The site on this Dickeya NUDIX hydrolase posed a mixed chemical problem. Its β-strands presented aliphatic side chains and polar backbone, with basic residues alongside and an aromatic and acidic loop nearby. An antibody had to cover the greasy parts while compensating any polar group it took out of water.

Target sequence: MIRCACLVHYLNNQLLVVKPRNKNVWYLPGGKIDDGENIRSALIRELQEELNIQLREEDITYLRSVIGPSHDYFDDTLLHCFTTTAASLDIQPNNEIEQARYIAYGDVEVAPLVSTFIR

Starting antibody Fv, VH and VL: VH: QVQLVQSGAEVKKPGASVKVSCKASGYTFTKYLIHWVRQAPGQGLEWVGWIYPGDNAKFYAQKFRGRVTMTRDTSISTAYMELSRLRSDDTAVYYCARNVRNRHSKNGSYWGRGTLVTVSS VL: QAVLTQPPSVSGAPGQRVTISCTGSSSNSFSSTAVHWYQQLPGTAPKLLIYGNNNRPSGVPDRFSGSKSGTSASLAITGLQAEDEADYYCQSDIDGLTETVFGGGTQLTVL

A model of the two together, with the target as the first chain:
């Protein structure tokens, strides 16, 4: 079981996604939760590292958890999804993130679980 | 050896609730999903939902959403399924299971023996 | 809603080969999901026979095999034995997502 935390954020009914460098598919912002790591802390850390977004635990709200195949299809992913109370985000792709984008259905190829969030 | 030991049979009236327990042993309870699957007499298997005991995440089949609650107590390695507002068509054997839908089940799946819940007016 | 369709029953003589089909609905493709197969002997809990389309757990004889093509999956049983008389269920995720569904089941009779 691969455990991840992610952000589900919409602007004008479009979903925020990120494209990692050297990958052909788009993901929700977020990443893996290490064993014993606090889920909310993992999400806050990943958002800062990936998009230079500074959120506190009170800025995020649990939405739901979902399970499905990973992009590599080896292990299933348990994905803990959160929303944010922030009205807008100042997104600055960082580190290994090539692009960040708001999308509608069919704009780009997404990882399997991401498609369930596209409006 | 992995074991899932379920609570005993229950007889309920329509409108009541039932809570079935599933005590796990022989593995790290917090590391694997527990699925609940039911089977009405003479009928097929019907998936109810899962719980991940490690962080208490849950997902319920659409049919049961609003009537089922899955919980766990990690101190006694026990998962629970509670079904409310019972109807006669909720009469079934209720199973807890591990490694249902698992793409990597080299050692197979593990099932409790089932708990018969009878709902009769 | 997704439905996995199985024949209600199949039969075969000892030593024969039988197959049990599992067909997805028009809205459920097996292209992105795994199909699993379970055996249920009378009065017992189900037992995993095949996981991830075509893999056998330890202790399952190699006369049980699975395959998948398009919206259809198949369980094959060769060298049919009397103890194979049971109900058989396929299972797959809805659209490769969190929710899963079982097929309606197939009763195998050994004549």
């Amino acid at each position: 079981m691969i455990r991840c935390a992610c952000l589900v954020h919409y602007l004008n009914n479009q979903l925020l996604v990120v494209k990692p460098r050297n990958k052909n598919v788009w993901y929700l912002p977020g990443g893996k939760i290490d064993d014993g790591e606090n889920i909310r802390s993992a999400l806050i850390r990943e958002l800062q590292e990936e998009l230079n977004i500074q959120l506190r635990e009170e800025d995020i709200t649990y939405l739901r958890s979902v399970i499905g195949p990973s992009h590599d299809y080896f292990d299933d992913t348990l994905l803990h999804c959160f929303t944010t109370t922030a009205a807008s985000l100042d997104i600055q792709p960082n580190n290994e993130i090539e692009q960040a984008r708001y999308i509608a259905y069919g704009d780009v190829e997404v990882a399997p679980l991401v498609s369930t969030f596209i409006r | 050896q992995v074991q899932l030991v379920q609570s005993g049979a229950e007889v309920k009236k329509p409108g009541a609730s039932v809570k079935v327990s599933c005590k796990a042993s022989g593995y790290t309870f917090t590391k694997y999903l527990i699925h609940w699957v039911r089977q009405a007499p003479g009928q097929g298997l019907e998936w109810v939902g899962w719980i991940y005991p490690g962080d208490n995440a849950k997902f319920y089949a659409q049919k049961f959403r609003g009537r089922v609650t899955m919980t766990r107590d990690t101190s006694i390695s026990t998962a629970y399924m509670e079904l409310s507002r019972l109807r006669s068509d909720d009469t079934a054997v209720y199973y807890c299971a591990r490694n249902v839908r698992n793409r990597h089940s080299k050692n197979g799946s593990y099932w409790g023996r089932g708990t018969l819940v009878t709902v009769s007016s | 809603q997704a439905v996995l369709t199985q024949p209600p029953s199949v039969s075969g003589a000892p030593g024969q080969r039988v197959t049990i089909s599992c067909t997805g609905s028009s809205s459920n493709s097996f292209s992105s999901t795994a199909v699993h197969w379970y055996q249920q002997l009378p009065g017992t809990a189900p037992k995993l026979l095949i996981y991830g389309n075509n893999n056998r757990p330890s202790g399952v004889p190699d006369r049980f095999s699975g395959s998948k093509s398009g919206t259809s999956a198949s369980l094959a049983i060769t060298g049919l034995q009397a103890e194979d008389e049971a109900d058989y269920y396929c299972q797959s995720d809805i659209d490769g997502l969190t929710e899963t569904v079982f097929g309606g089941g197939t009763q195998l009779t050994v004549l």

All structures and changes in binding described here were computed, not measured. Numbering runs sequentially along each chain, and residues without a VH or VL prefix belong to the target.

In the starting model, VH Leu33, VH Trp50, VH Arg101 and VL Thr98 gathered around the target's Ile67. VH Tyr52 and VH Asp55 met Arg3, while VH Arg103 and VH His104 reached the loop from Phe74 to Asp76. Each trial was compared with the baseline, the best design up to that point.

## Trial 1: VH 50 and 57

With VH Trp50 to Pro and VH Ala57 to Lys, binding was expected to be weaker than the baseline's. The tryptophan had rested on Ile67 and Leu78, while the alanine only grazed Ser65, Leu78 and His80. The variant could not be placed reliably. Losing the broad indole was a plausible cost, but the two replacements could not be separated.

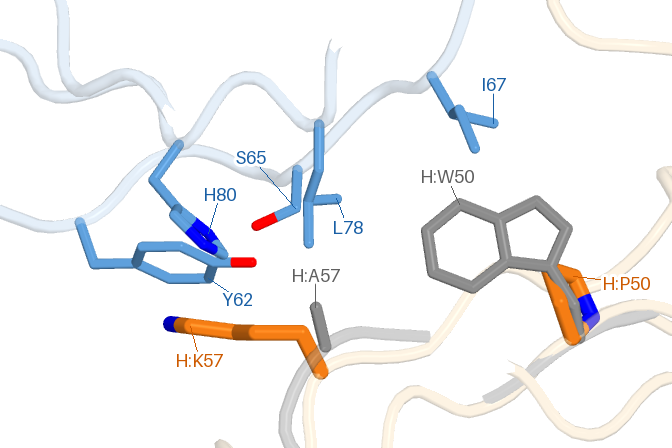
VH Trp50 to Pro and VH Ala57 to Lys on the earlier pose, with old side chains gray, new ones orange, and the target's Ser65, Ile67, Leu78 and His80 blue. Dashes in these pictures mark polar contacts in a single prediction; the text goes by what most predictions agree on, which may be fewer bonds.

## Trial 2: VH 57 and 104

When the binder carried VH Ala57 to Arg and VH His104 to Trp, its predicted affinity fell. The histidine had lain against Phe74 and hydrogen-bonded to its backbone. Both replacements added bulk near the target, so crowding was possible, though no dependable pose emerged to show it.

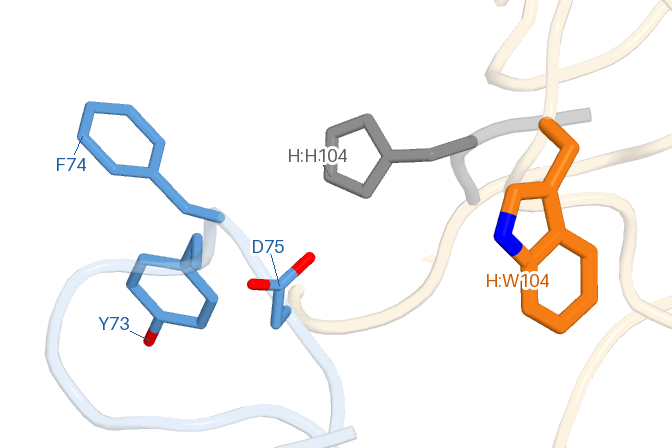
VH His104 to Trp on the earlier pose, beside Tyr73, Phe74 and Asp75.

## Trial 3: VH 57 and 58

In the model, VH Ala57 to Asp with VH Lys58 to Asn seemed unfavorable to binding. Both original residues had brushed Ser65, and the new contacts were uncertain. Either charge at VH 57 had now accompanied a loss, hinting that a small neutral residue suited it, although it never changed alone.

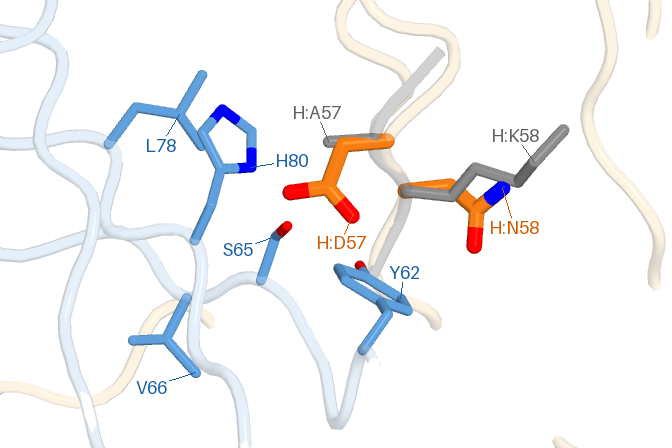
VH Ala57 to Asp and VH Lys58 to Asn on the earlier pose, near Ser65, Leu78 and His80.

## Trial 4: VL 98

Versus the baseline, the VL Thr98 to Glu variant was predicted to be the weaker binder. Threonine had sat against Val66 and Ile67 and hydrogen-bonded to the Ile67 backbone. The variant's pose was unresolved, but a long, charged side chain presumably fitted poorly so close to the strand.

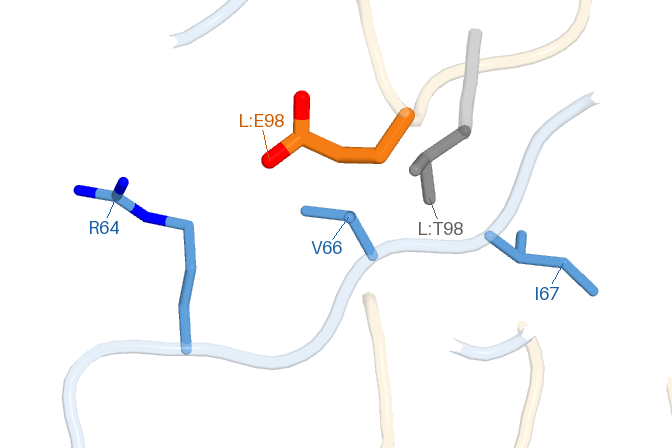
VL Thr98 to Glu, with Arg64, Val66 and Ile67.

## Trial 5: VH 50 and 104

The variant with VH Trp50 to Phe and VH His104 to Tyr was expected to bind less avidly than the baseline. Keeping both positions aromatic was not enough. A smaller ring may have covered Ile67 and Leu78 less well, or tyrosine may have disturbed the Phe74 contact; no reliable structure distinguished these readings.

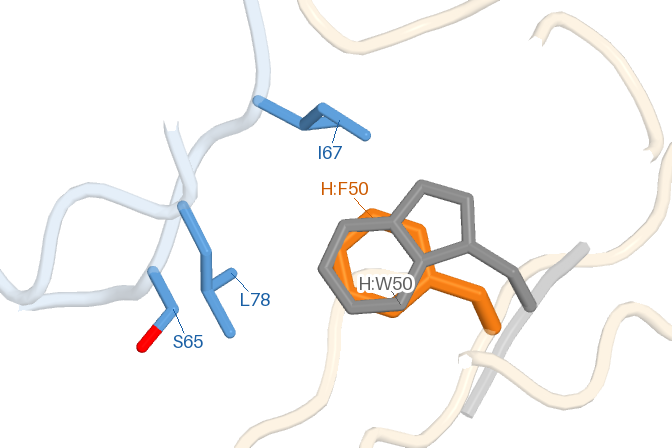
VH Trp50 to Phe, with Ser65, Ile67 and Leu78.

## Trial 6: VH 104 and VL 98

Here VH His104 to Tyr with VL Thr98 to Asn lowered predicted binding. Asparagine is polar like threonine but lacks its methyl group and β-branch, which may have mattered against Val66 and Ile67. The pose was uncertain, however, and the tyrosine could equally have been responsible. The starting design remained the baseline.

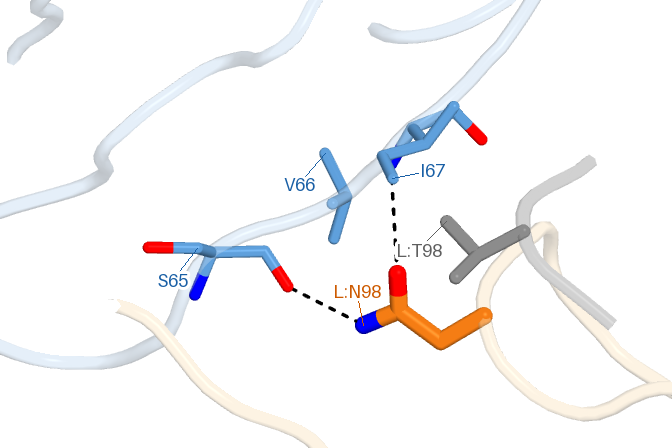
VL Thr98 to Asn, with Ser65, Val66 and Ile67.

## Trial 7: VL 95

For VL Asp95 to Tyr, binding was expected to be far stronger, and this variant became the baseline. Neither residue held a steady contact with the target. Nearby, however, VL Leu97 left Thr116 for Ile67 and Gly68. VH Asp55 also gained packing against His80, while VH His104 let go of Phe74. The benefit may therefore have been indirect, from removing a charge or reseating CDR-L3 along the strand.

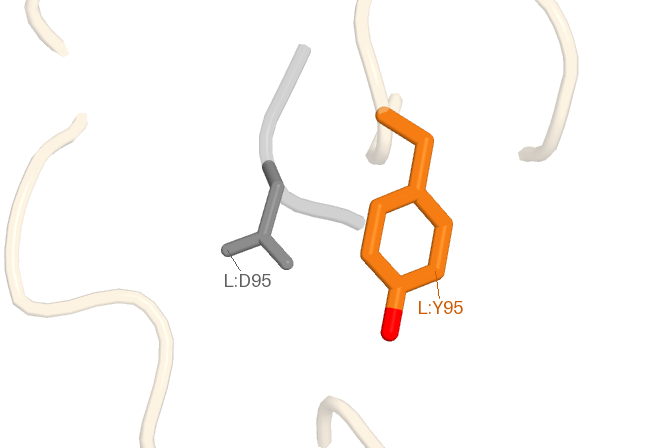
VL Asp95 to Tyr, with the old binder laid onto the new pose and no target residue close enough to draw.

## Trial 8: VH 55 and 101

With VH Asp55 to Pro and VH Arg101 to Lys, predicted affinity fell sharply. The aspartate had formed a salt bridge with Arg3, hydrogen-bonded to His80 and touched Ile39. The arginine had lain on Ile67 and paired with Asp76. No trustworthy pose resulted, but lysine at least retained its predecessor's charge, whereas proline offered nothing in place of the carboxylate.

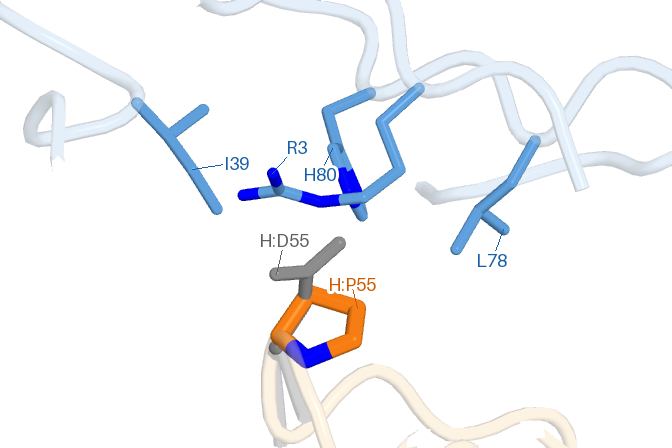
VH Asp55 to Pro on the earlier pose, among Arg3, Ile39, Leu78 and His80.

## Trial 9: VH 52 and 101

VH Tyr52 to Phe with VH Arg101 to Asn seemed inconsequential for modelled binding, and the baseline stood. Phenylalanine kept the ring's contacts with Met1 and Leu78, while asparagine gave up those with Ile67 and Asp76. Unless opposing effects cancelled, both the hydroxyl and the arginine were dispensable. A salt bridge can contribute little once desolvation is paid for.

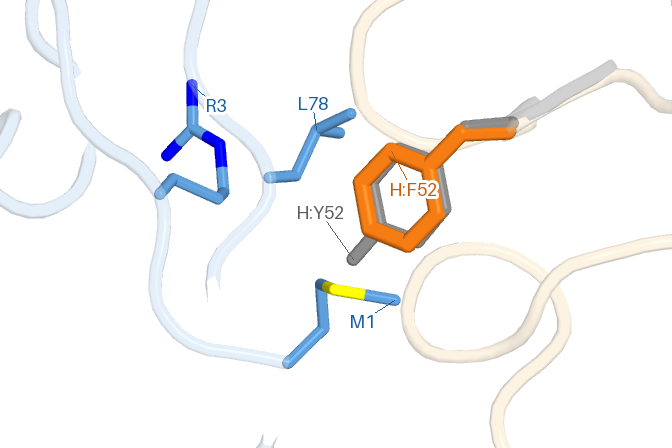
VH Tyr52 to Phe, with Met1, Arg3 and Leu78.

## Trial 10: VL 97 and 98

Against the baseline, VL Leu97 to Tyr with VL Thr98 to Val gave the weaker predicted binder. Both original residues had made main-chain hydrogen bonds to Ile67, and these disappeared. Tyrosine lay on Gly68, Pro69 and Leu113, and valine met Thr116 instead of Val66. CDR-H3 rearranged too, regaining Phe74 and bonding to the Ile67 backbone, but apparently did not make up for CDR-L3 slipping out of register.

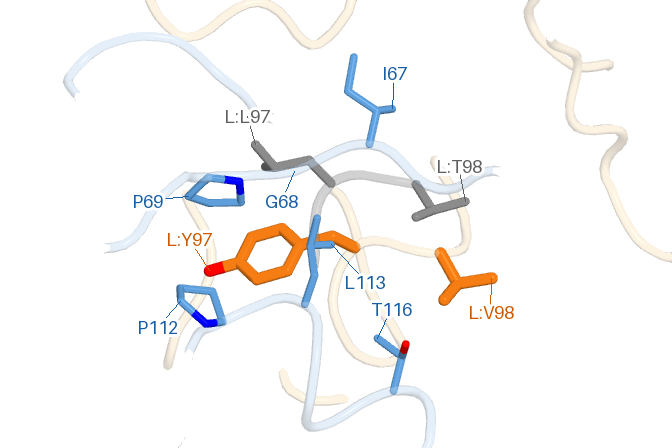
VL Leu97 to Tyr and VL Thr98 to Val, with the old binder laid onto the new pose, near Ile67, Gly68, Pro69, Leu113 and Thr116.

## Trial 11: VL 94

The VL Ile94 to Asp variant was expected to bind far less avidly than the baseline. Neither side chain engaged the target consistently. Elsewhere, VH Asp55 lost packing against Arg3 and His80 and VH Arg101 lost its salt bridge, while new contacts formed with Val66, Pro69 and Phe74. This mixed exchange did not explain so large a loss; perhaps isoleucine supported the shape of CDR-L3.

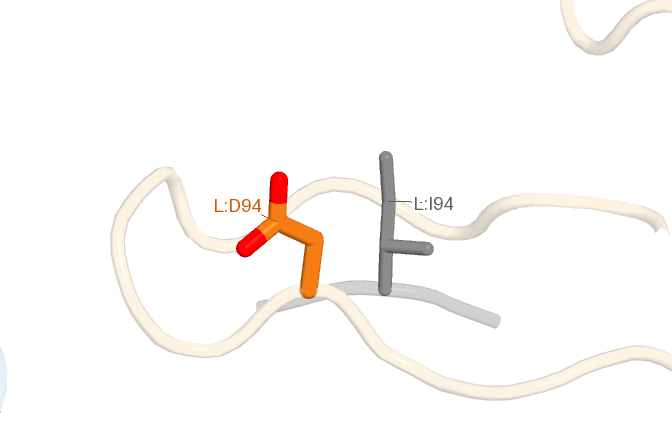
VL Ile94 to Asp, with no target residue close enough to draw.

## Trial 12: VH 56 and VL 30

Here VH Asn56 to Asp with VL Phe30 to Leu raised predicted binding, and both entered the baseline. Neither position had a persistent target contact before or after. The only contact gained was VH His104 settling against Phe74, which left both the mechanism and each replacement's share unclear.

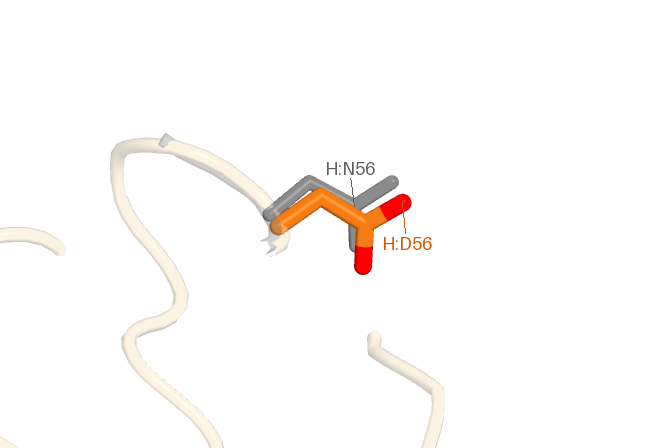
VH Asn56 to Asp, with no target residue near enough to show.

## Trial 13: VH 55

For VH Asp55 to Pro alone, binding was expected to be far weaker than the baseline's. The complex could not be modelled with confidence. Proline removed the carboxylate that had served Arg3 and His80 and may also have distorted CDR-H2. This replacement by itself could thus have accounted for the loss in trial 8.

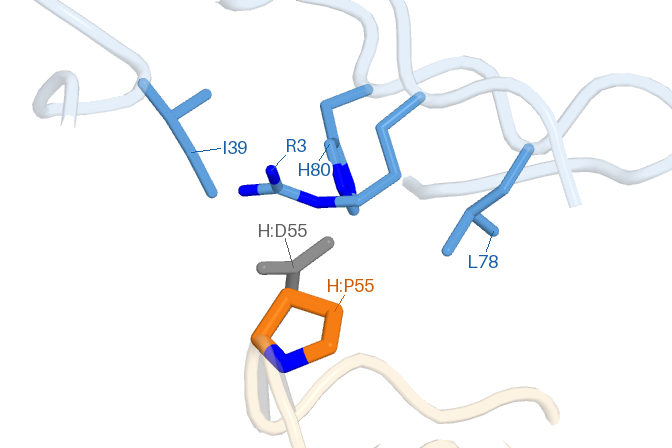
VH Asp55 to Pro on the earlier pose, beside Arg3, Ile39, Leu78 and His80.

## Trial 14: VH 33 and 55

When the binder carried VH Leu33 to Tyr and VH Asp55 to Gln, its computed affinity dropped steeply. Leucine had touched Met1 and Ile67, where a larger ring might not fit. Glutamine could still hydrogen-bond but had no charge to pair with Arg3. Without a credible pose, either explanation remained open.

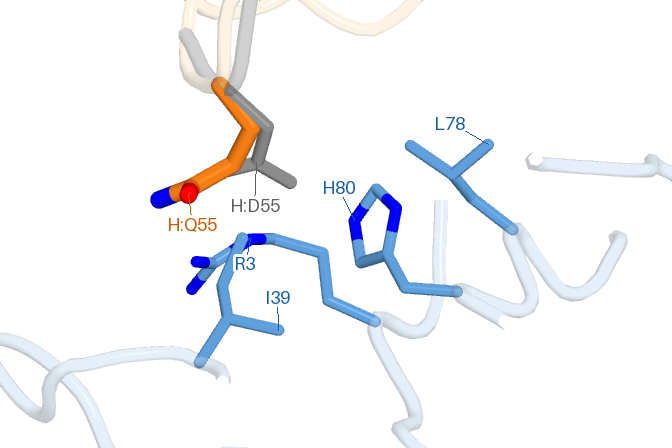
VH Asp55 to Gln on the earlier pose, with Arg3, Ile39, Leu78 and His80.

## Trial 15: VH 32 and 104

VH Tyr32 to Asp with VH His104 to Phe appeared favorable to modelled binding, and both were carried forward. Histidine had contacted only Phe74, whereas phenylalanine spread across Phe74, Asp75 and Asp76. VH 32 made no lasting contact in either form. The broader packing was a plausible cause, though not an isolated one. Nor would any ring necessarily do, since tryptophan and tyrosine here had appeared in losing pairs.

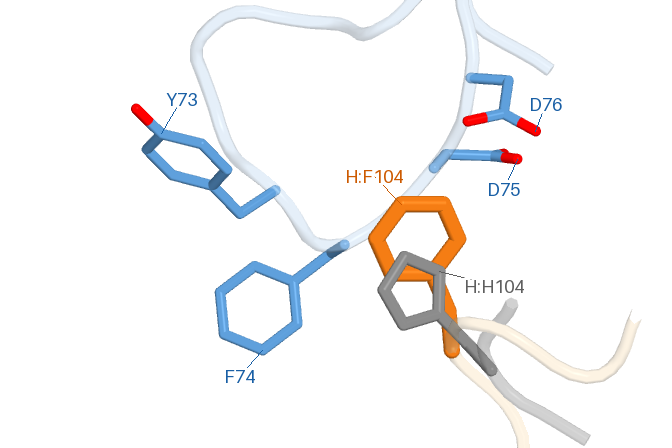
VH His104 to Phe, with Tyr73, Phe74, Asp75 and Asp76.

## Trial 16: VH 50 and 104

Versus the baseline, VH Trp50 to Tyr with VH Phe104 to Leu was predicted to give much the weaker binder. The indole had spanned Ser65, Ile67 and Leu78, and the phenyl ring had covered the Phe74 loop. Both replacements offered less flat surface, a possible cost at either patch, although the new arrangement was undetermined.

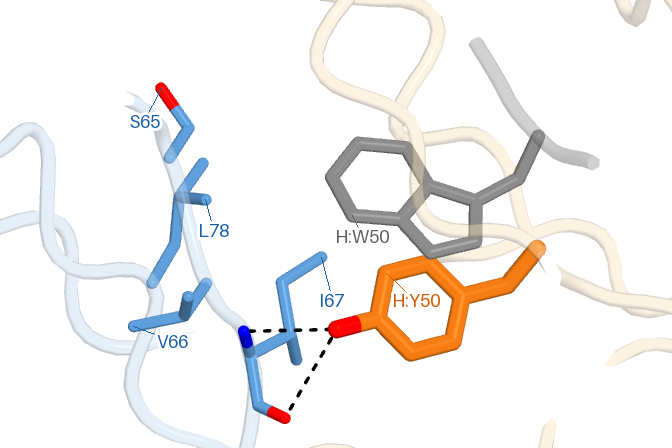
VH Trp50 to Tyr, with Ser65, Val66, Ile67 and Leu78.

## Trial 17: VH 33 and 55

The variant with VH Leu33 to Ile and VH Asp55 to Gln was expected to bind far less avidly than the baseline. It gave no convincing pose. With only an isomer replacing the leucine on Ile67, suspicion fell on the missing charge opposite Arg3, although a cost from the altered branching could not be excluded.

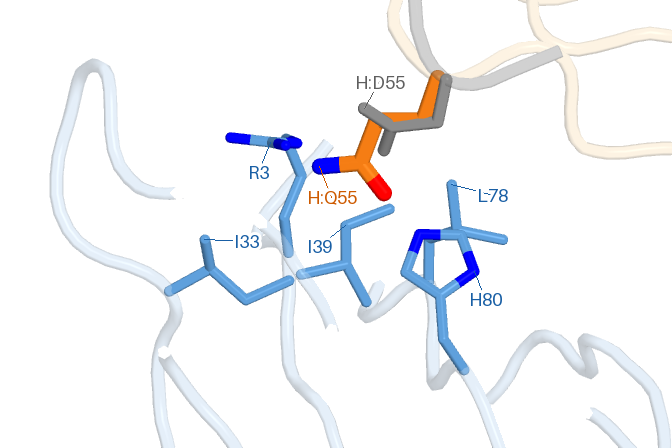
VH Asp55 to Gln on the earlier pose, near the target's Arg3, Ile39, Leu78 and His80.

## What this target asked of a binder

The best design overall: VH: QVQLVQSGAEVKKPGASVKVSCKASGYTFTKDLIHWVRQAPGQGLEWVGWIYPGDDAKFYAQKFRGRVTMTRDTSISTAYMELSRLRSDDTAVYYCARNVRNRFSKNGSYWGRGTLVTVSS VL: QAVLTQPPSVSGAPGQRVTISCTGSSSNSLSSTAVHWYQQLPGTAPKLLIYGNNNRPSGVPDRFSGSKSGTSASLAITGLQAEDEADYYCQSDIYGLTETVFGGGTQLTVL

It carried VH Tyr32 to Asp, VH Asn56 to Asp, VH His104 to Phe, VL Phe30 to Leu and VL Asp95 to Tyr. Its interface was modelled with confidence, and its predicted binding was far stronger than the starting design's. In this complex, VL Tyr95 did reach the target, resting against Val66 and Thr116.

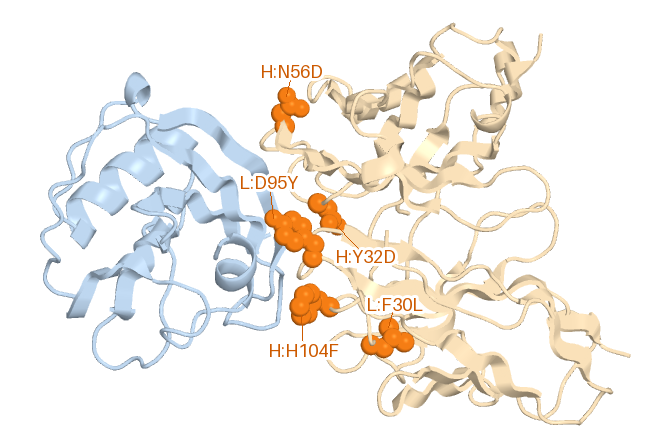
The whole final complex, with the target pale blue, the binder pale orange and side chains that differ from the start as orange spheres.

The predictions favored a hydrophobic cover over Ile67 and Leu78, built from leucine at VH 33, tryptophan at VH 50 and an aromatic ring at VH 52, whose hydroxyl seemed optional. Beside it, they favored aspartate at VH 55, facing Arg3 and His80. At the Phe74 loop, the preferred design placed phenylalanine at VH 104 and paired VH Arg103 with Asp76, while VH Arg101 appeared expendable. In CDR-L3, the models favored VL Leu97 and VL Thr98 bonded to the Ile67 backbone, with isoleucine at VL 94 and tyrosine at VL 95.

The clearest things to avoid, each predicted from a single replacement, were proline at VH 55 and an acidic residue at VL 94, 95 or 98. Paired replacements argued more tentatively against neutralizing VH 55, shrinking VH 50, putting a charge at VH 57, or disturbing the backbone pairing between CDR-L3 and the target's strand.